# Nanobody variants against a bacterial WYL domain-containing protein

The target is a bacterial WYL domain-containing protein.

Target sequence: MLELIIDAINKRKEIIFTYSGLNRTAQPAAVGVSTAGNIVLRCFQTKGAHVTAGHEWDLCRVDQISNLSITENVFDDDPPNYRKGDRGMQKIFAEL

Starting nanobody, numbered sequentially along the chain: QVQLVESGGGLVQPGGSLRLSCAASGFTFSKYSMYWVRQPPGKGLEWVSGILYDGSFQIYADSVEGRFTIIRDNDKKMVYLQMTSLKTEDTAVYYCAKGGGSDADSPLDYEGQGTQVTVSS

Modelled complex:
């Protein structure tokens, strides 16, 4: 799973997955170790009734992700307000 | 009830080796990433290493990369930390931990007493 997420980040492809009982469609932006020490994915959610304006960014534990797939939808622009060097991560494995 | 029991610590000279063990019970071990954290004397907790739930990916803090190896055995519900080329700055109480709660920013769960590693000449 982690290698698929890294591949999706490097290729700028949207992903679909289940997290906290919700189906997510998101632009993966960074994967690493959070300041709390968990292996996490930072992503910008692009679809879903649960996604509210201004709250599209989410930080997900990789070990709580299921049903992950990489879509054919490529995103050219960085997600809104994306910044390299995610301040919520103490170590980054991949980023846009 | 989650239990994590650390062992294998001791007193070693610089350049020495130790292997720490962590016996886990009270949860579905193979569903969780596992971690080692440490607390040096008079300091806060420091993240050391992590291993993905299926053992497919290992991560290390920069200070230990190349010297420490994290290993898991899902059949035995064990996590190990193989330490080599030990330095005085590796002196700490070492704790085994699992991902805590449901949120990405939840603190790691470290329930055990830890195991003392002392590196001194």
């Amino acid at each position: 799973m982690l290698e698929l997420i890294i591949d999706a980040i490097n290729k700028r492809k949207e992903i679909i997955f289940t997290y906290s009982g919700l189906n997510r469609t998101a632009q993966p932006a960074a994967v690493g170790v959070s300041t709390a020490g968990n292996i996490v994915l930072r992503c910008f959610q692009t679809k879903g009734a649960h996604v509210t304006a201004g709250h599209e960014w989410d930080l997900c534990r990789v070990d709580q992700i299921s049903n992950l797939s990489i879509t054919e939808n490529v995103f050219d622009d960085d997600p809104p307000n994306y910044r390299k060097g995610d301040r919520g991560m103490q170590k980054i494995f991949a980023e846009l | 009830q989650v239990q994590l029991v650390e062992s294998g610590g001791g007193l070693v000279q610089p350049g020495g080796s130790l292997r720490l063990s962590c016996a886990a019970s009270g949860f579905t071990f193979s569903k969780y990433s596992m971690y080692w954290v440490r607390q040096p004397p008079g300091k806060g907790l420091e993240w050391v290493s992590g291993i993905l739930y299926d053992g497919s990916f290992q991560i290390y803090a920069d200070s230990v990369e190349g010297r420490f190896t994290i290993i898991r055995d899902n059949d035995k519900k064990m996590v190990y930390l193989q330490m080599t080329s030990l330095k005085t700055e590796d002196t700490a109480v070492y704790y085994c931990a699992k991902g805590g709660g449901s949120d990405a920013d939840s603190p790691l769960d470290y329930e055990g007493q830890g195991t003392q590693v002392t590196v001194s000449s």

Every structure and every effect on binding described here is a computational prediction, not a measurement.

## The binding loops and neighbouring strands

Q: What does A104L, in the binder's CDR3, do?

A: It is predicted to weaken binding, so the starting design remains the reference, the best design so far. Binder A104 rests against target L59 and hydrogen-bonds through its backbone to target N38. The leucine mutant cannot be placed reliably on the target, which suggests that this spot has little room for a larger side chain.

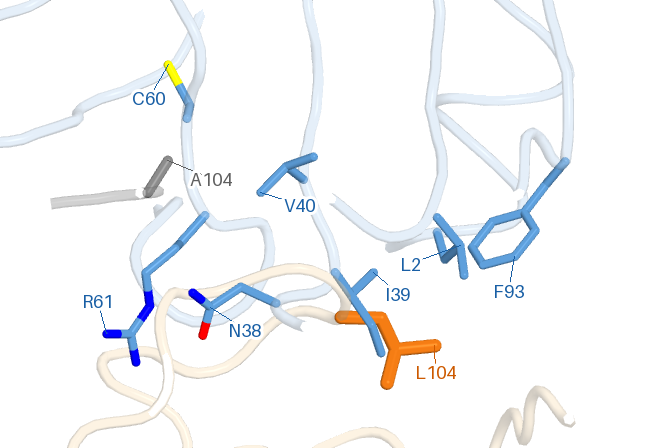
A104L overlaid on the reference pose, with the old side chain in gray, the new one in orange and target residues, including N38, V40 and R61, in blue. Here and below, any dashes link polar atoms that lie close in one sampled model; the description keeps to bonds found in a majority of the models.

Q: How does the binder fare with L52W in CDR2 and S106H in CDR3?

A: This mutant underperforms in silico. Binder L52 grazes target L2, I39 and V62, while the backbone of binder S106 bonds to target N38. With both replaced by rings, no dependable binding mode emerges. Tryptophan may crowd the hydrophobic patch, but either change could be responsible.

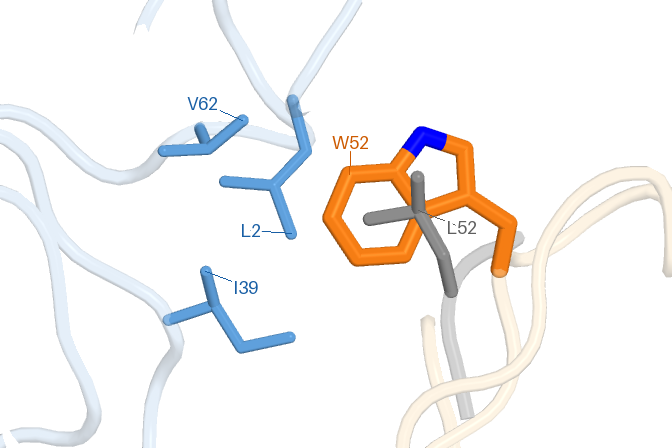
L52W beside target L2, I39 and V62.

Q: What about Y35L with I59W, in the strands following CDR1 and CDR2?

A: Predicted affinity decreases. Binder Y35 lies against target N38 and I39 and hydrogen-bonds to the latter's backbone, and binder I59 nestles among target I39, K91 and F93. The mutant's placement is uncertain. Leucine lacks the bonding hydroxyl and tryptophan adds considerable bulk, so both may contribute.

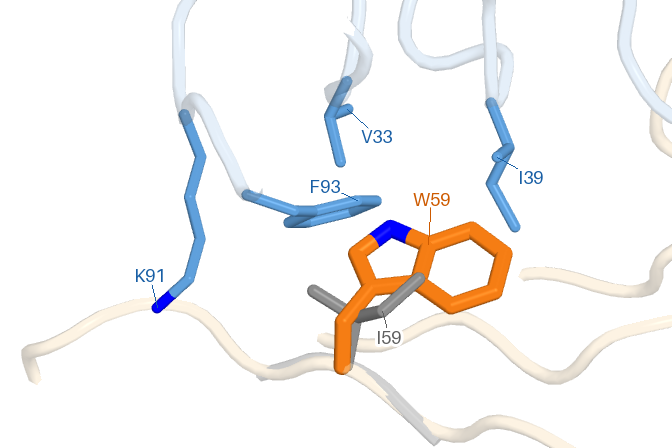
I59W superimposed on the reference pose, with target V33, I39, K91 and F93.

Q: What follows from pairing S33N in CDR1 with D105V in CDR3?

A: The pair is predicted to be deleterious. Binder S33 makes a backbone hydrogen bond to target D63, and binder D105 only brushes target A36. Neither contact obviously requires the original side chain, and the mutant gives no trustworthy complex, so the contacts leave this result unexplained.

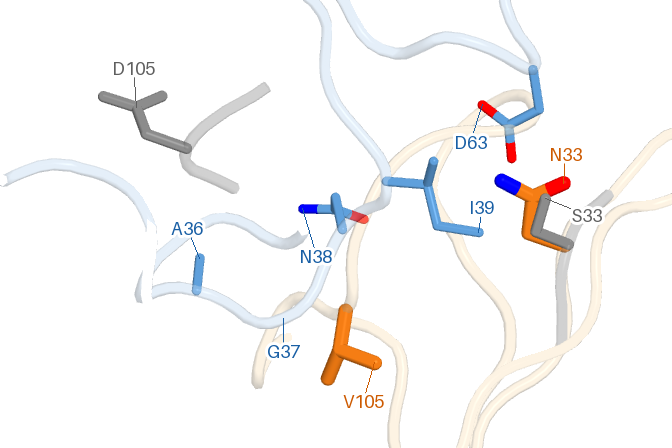
S33N and D105V laid over the reference pose, with target A36, N38 and D63 among the residues drawn.

Q: How does D103S, in CDR3, compare with the reference?

A: It outperforms the reference in silico and takes its place, so D103S is carried forward. Aspartate and serine both make only glancing contact with target N38 and R61, which does not account for the gain. Removing a negative charge close to binder D105 might help the loop settle.

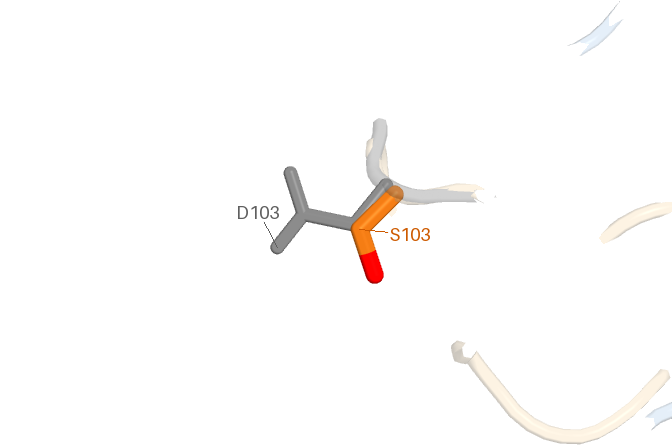
D103S, with no target residue near enough to be drawn.

Q: What happens with L108F, further along CDR3?

A: Predicted affinity decreases sharply. Binder L108 sits against target G37 and N38, whereas the phenylalanine mutant finds no convincing fit. A target glycine leaves its main chain exposed, and a rigid ring may follow that surface less well than leucine does.

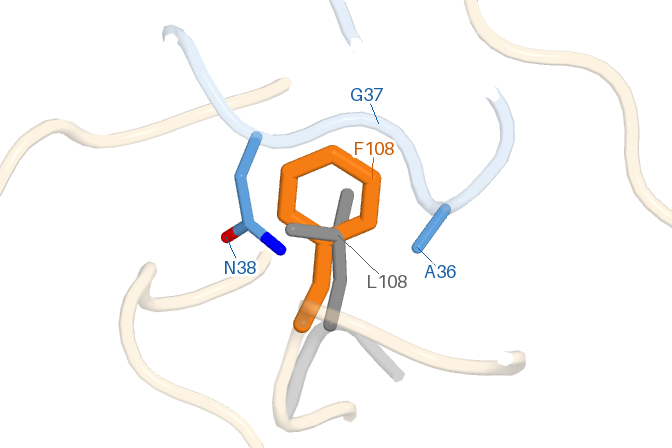
L108F on the reference pose, next to target A36, G37 and N38.

Q: What is the effect of S33Y in CDR1?

A: It is predicted to be severely damaging. In the current reference, binder S33 both presses against target D63 and bonds to it through the backbone. Tyrosine leaves the complex unresolved, plausibly because its ring prevents so close an approach.

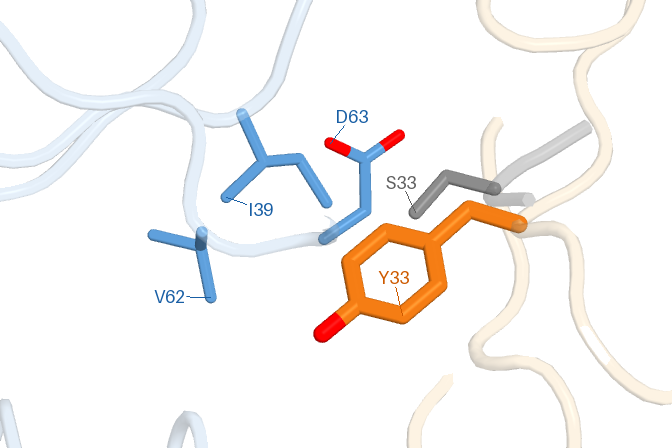
S33Y with target I39, V62 and D63.

Q: How do G99D and S102N, both in CDR3, perform together?

A: They underperform by a wide margin in silico. Binder G99 skims target N38 and R61, and binder S102 lies at the fringe of target Y19 and Q64. An aspartate could in principle pair with that arginine, but no reliable structure supports this. The loop may need glycine's small size or flexibility, though S102N could also matter.

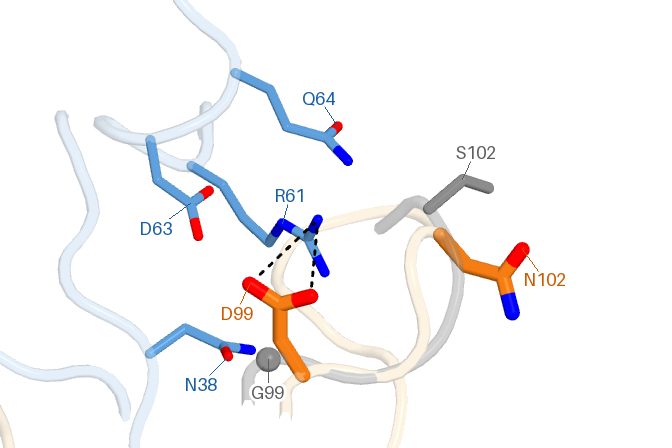
G99D and S102N near target N38, R61, D63 and Q64.

Q: What if the binder carries I59W together with D105L?

A: This is predicted to weaken binding greatly. In the reference, binder I59 fits against target I39, K91 and F93, and binder D105 lightly touches target A36 and L59. The mutant has no well-defined pose. Both mutants containing I59W fare poorly, which is consistent with crowding, but neither isolates that change.

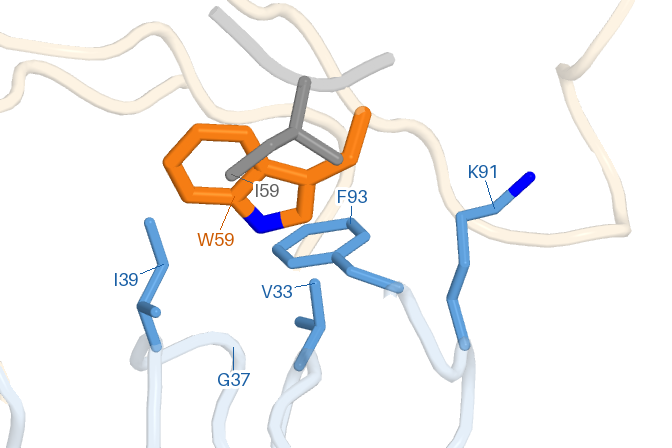
I59W among target V33, G37, I39, K91 and F93.

## The surface around target I39

Q: What does L52D do in CDR2?

A: It is predicted to be highly deleterious. Binder L52 leans on target I39 in this reference, and the aspartate mutant cannot be positioned with confidence. A charged group would have to shed water to enter this nonpolar patch, a likely cost with little to repay it.

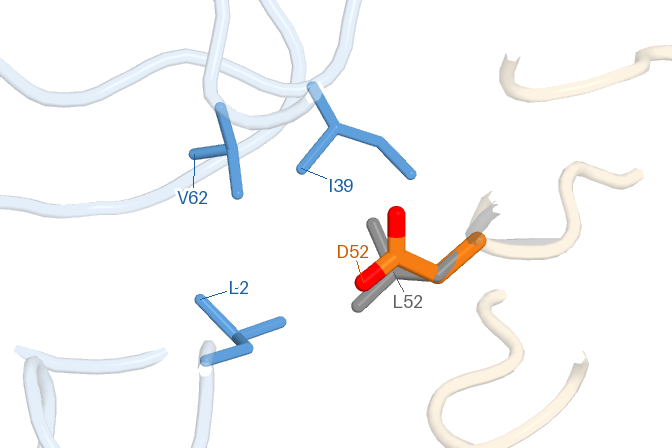
L52D overlaid on the reference pose, facing target L2, I39 and V62.

Q: And Y35D, just after CDR1?

A: Predicted affinity falls steeply. Binder Y35 covers target G37, N38 and I39 and bonds to the I39 backbone, while aspartate yields no credible complex. Like the leucine tried earlier, it probably lacks the reach to supply both the packing and the hydrogen bond.

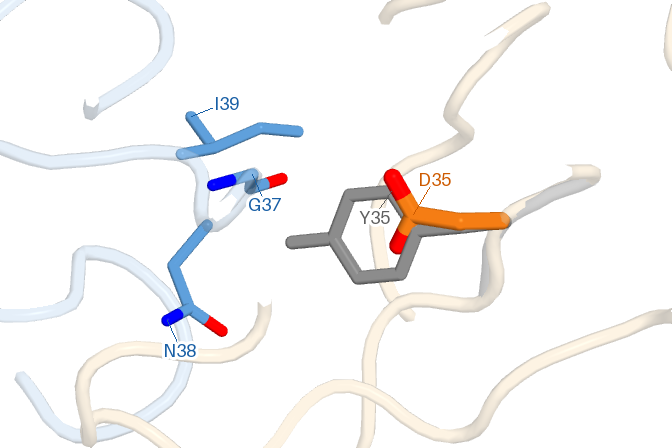
Y35D set on the reference pose, with target G37, N38 and I39.

## CDR3 and the region around target R61 and D63

Q: What comes of combining S103E and D105I in CDR3?

A: The combination is predicted to be very damaging. Binder S103 only just reaches target N38 and R61, as binder D105 does target A36 and L59. Such light contacts explain little, and the mutant's own are uncertain. Restoring a negative charge at 103 may hurt, as may a hydrophobic residue at 105, but D105 is never changed alone.

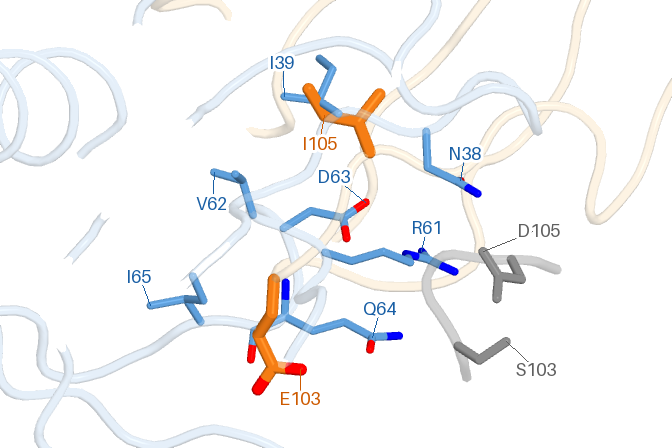
S103E and D105I on the reference pose, with target residues including N38, R61 and D63.

Q: How does the binder respond to G99E alone?

A: It underperforms badly in silico. Glycine's faint contacts with target N38 and R61 give way to an ill-defined complex. Taken with the mutant containing G99D, this suggests that an acidic side chain fits poorly here despite the nearby arginine. Whether size, charge or loop shape is the cause remains open.

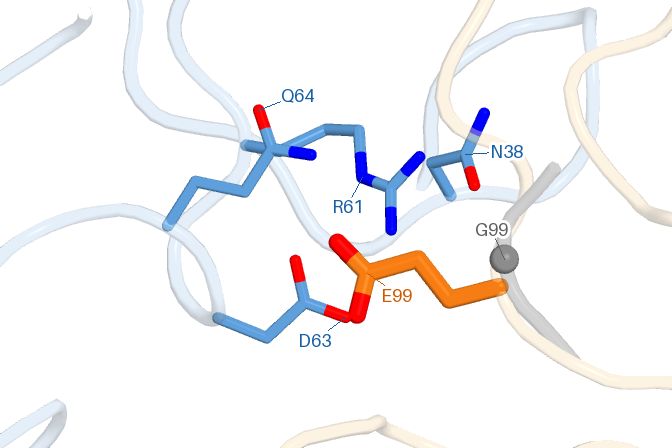
G99E superimposed on the reference pose, near target N38, R61, D63 and Q64.

Q: What about Y53N in CDR2 with A104F in CDR3?

A: A large decrease in affinity is predicted. Binder Y53 rests on target D63, and binder A104 engages target N38 and L59. The mutant has no dependable placement. Phenylalanine may overfill position 104, as leucine seems to, although losing the tyrosine ring could count too.

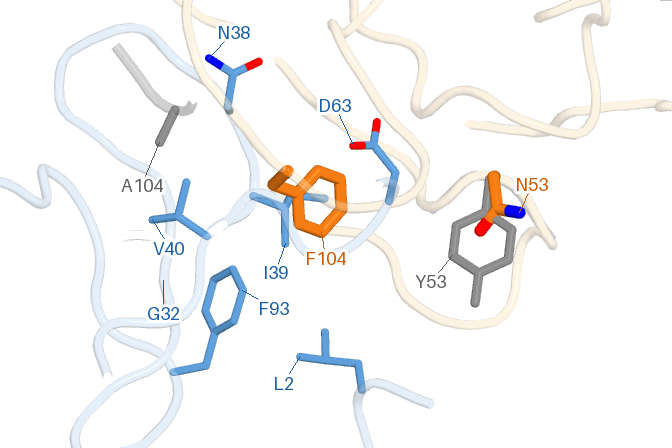
A104F and Y53N laid over the reference pose, with target residues including N38, V40 and D63.

## CDR1 and the strand after CDR2

Q: How does a binder with Y32H and I59V fare?

A: The pair is predicted to be beneficial, and both changes join D103S in the reference. Binder position 32 stays at the edge of target R61 and D63 with either residue. Binder V59 keeps isoleucine's packing against target I39, K91 and F93 and adds target V33. The shorter side chain may let the surfaces sit closer, but neither change can be credited separately.

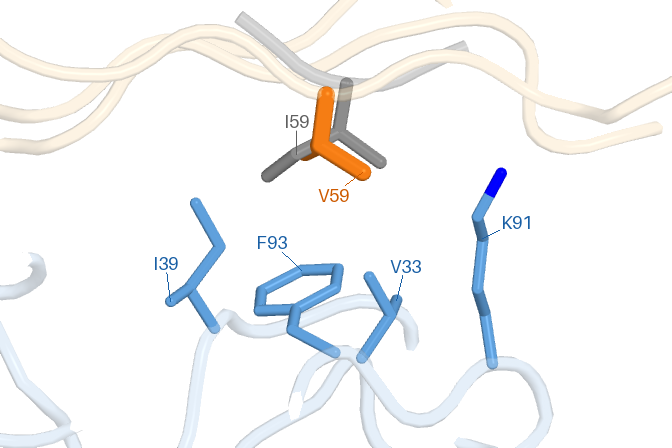
I59V with target V33, I39, K91 and F93.

Q: What does S33R do in CDR1?

A: It is predicted to weaken binding drastically. Binder S33 lies against target D63 and bonds to it through the backbone. Although arginine could offer that aspartate a salt bridge, no reliable complex appears. Asparagine, tyrosine and arginine are all larger than serine, so limited space is a reasonable reading of all three mutants.

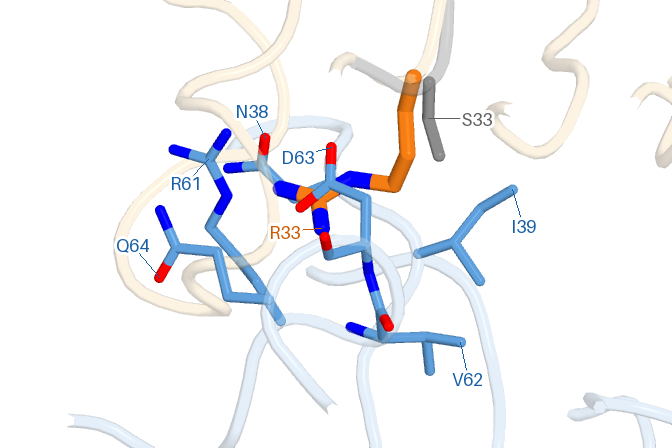
S33R on the reference pose, with target residues including I39, R61 and D63.

## CDR3 against target N38

Q: What is the effect of A104G in CDR3?

A: Predicted affinity increases greatly, and this mutant becomes the reference. Binder G104 keeps alanine's backbone bond to target N38, adds one to target S34, and trades packing on target L59 for a hydrogen bond between the two backbones. Removing the methyl group probably lets the loop draw closer, in keeping with the poor showing of leucine and phenylalanine here.

Elsewhere, the backbone of binder S102 gains a bond to target Y19, and binder L108 picks up packing on target N38. The gain comes despite binder L52 losing its packing on target L2, binder E65 its salt bridge with target K91, and binder G100 its backbone bond to target R61.

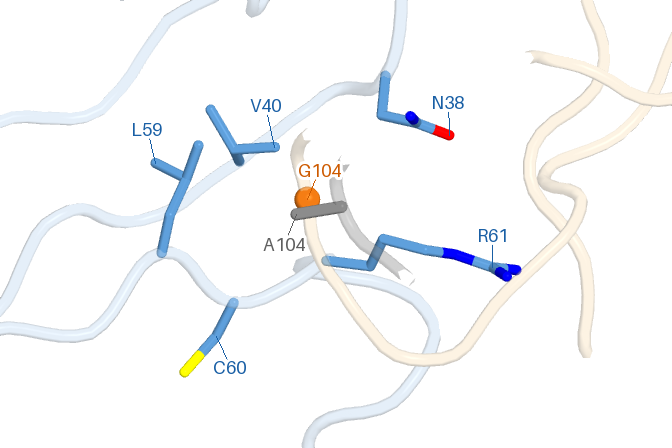
A104G beside target N38, V40, L59, C60 and R61.

Q: What does S106Q do in the same loop?

A: It is predicted to be neutral, and the reference keeps serine. Both residues bond to target N38 through the binder's backbone, which may be why exchanging these side chains matters so little.

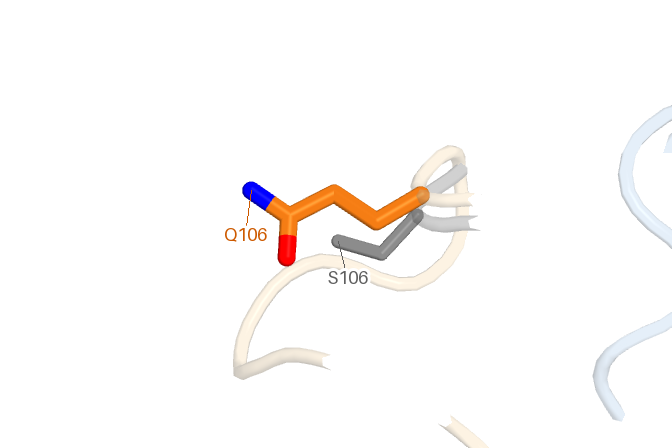
S106Q, with no target residue close enough to appear.

## The interface as a whole

The best design carries Y32H, I59V, D103S and A104G. It far outperforms the starting nanobody in silico, and its interface is predicted with confidence.

Its sequence: QVQLVESGGGLVQPGGSLRLSCAASGFTFSKHSMYWVRQPPGKGLEWVSGILYDGSFQVYADSVEGRFTIIRDNDKKMVYLQMTSLKTEDTAVYYCAKGGGSSGDSPLDYEGQGTQVTVSS

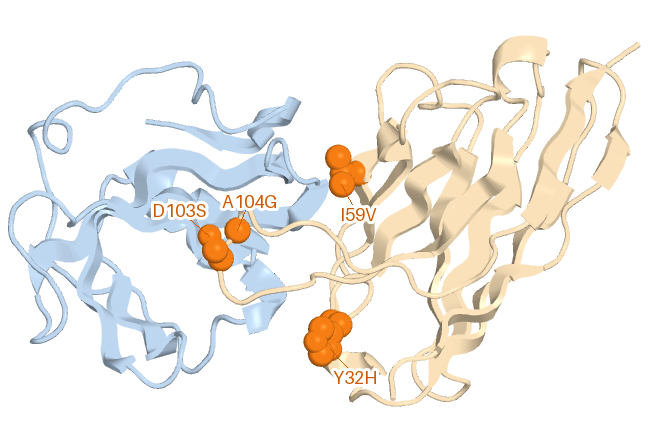
The whole final complex, with the target in pale blue, the binder in pale orange and the side chains that differ from the start as orange spheres.

The predictions favor a CDR3 that binds largely through its backbone. Binder G101 bonds to target R61, S102 to target Y19, G104 to target S34, N38 and L59, and S106 to target N38. In this loop, glycine is preferred at 99 and 104, serine is preferred to aspartate at 103, and glutamine is tolerated at 106.

They also favor aromatic side chains that can hydrogen-bond at binder Y35 and W47, which reach the backbones of target I39 and G37 respectively. Modest aliphatic residues suit the nearby surfaces: binder L52 on target I39 and V62, binder V59 on target V33, I39, K91 and F93, and binder L108 on target G37 and N38. A small residue at binder 33 suits target D63, which binder Y53 also covers. Binder F57 lies on target L2 and F93, while binder Y60 and D62 hold target K91 by a backbone bond and a salt bridge, although these three, like W47, are never varied.

The clearest binder changes to avoid, according to the predictions, are added bulk at 33, 104 and 108 and acidic residues at 35, 52 and 99. Tryptophan at 52 or 59 and hydrophobic residues at 105 also look unfavorable, but that evidence comes only from paired changes.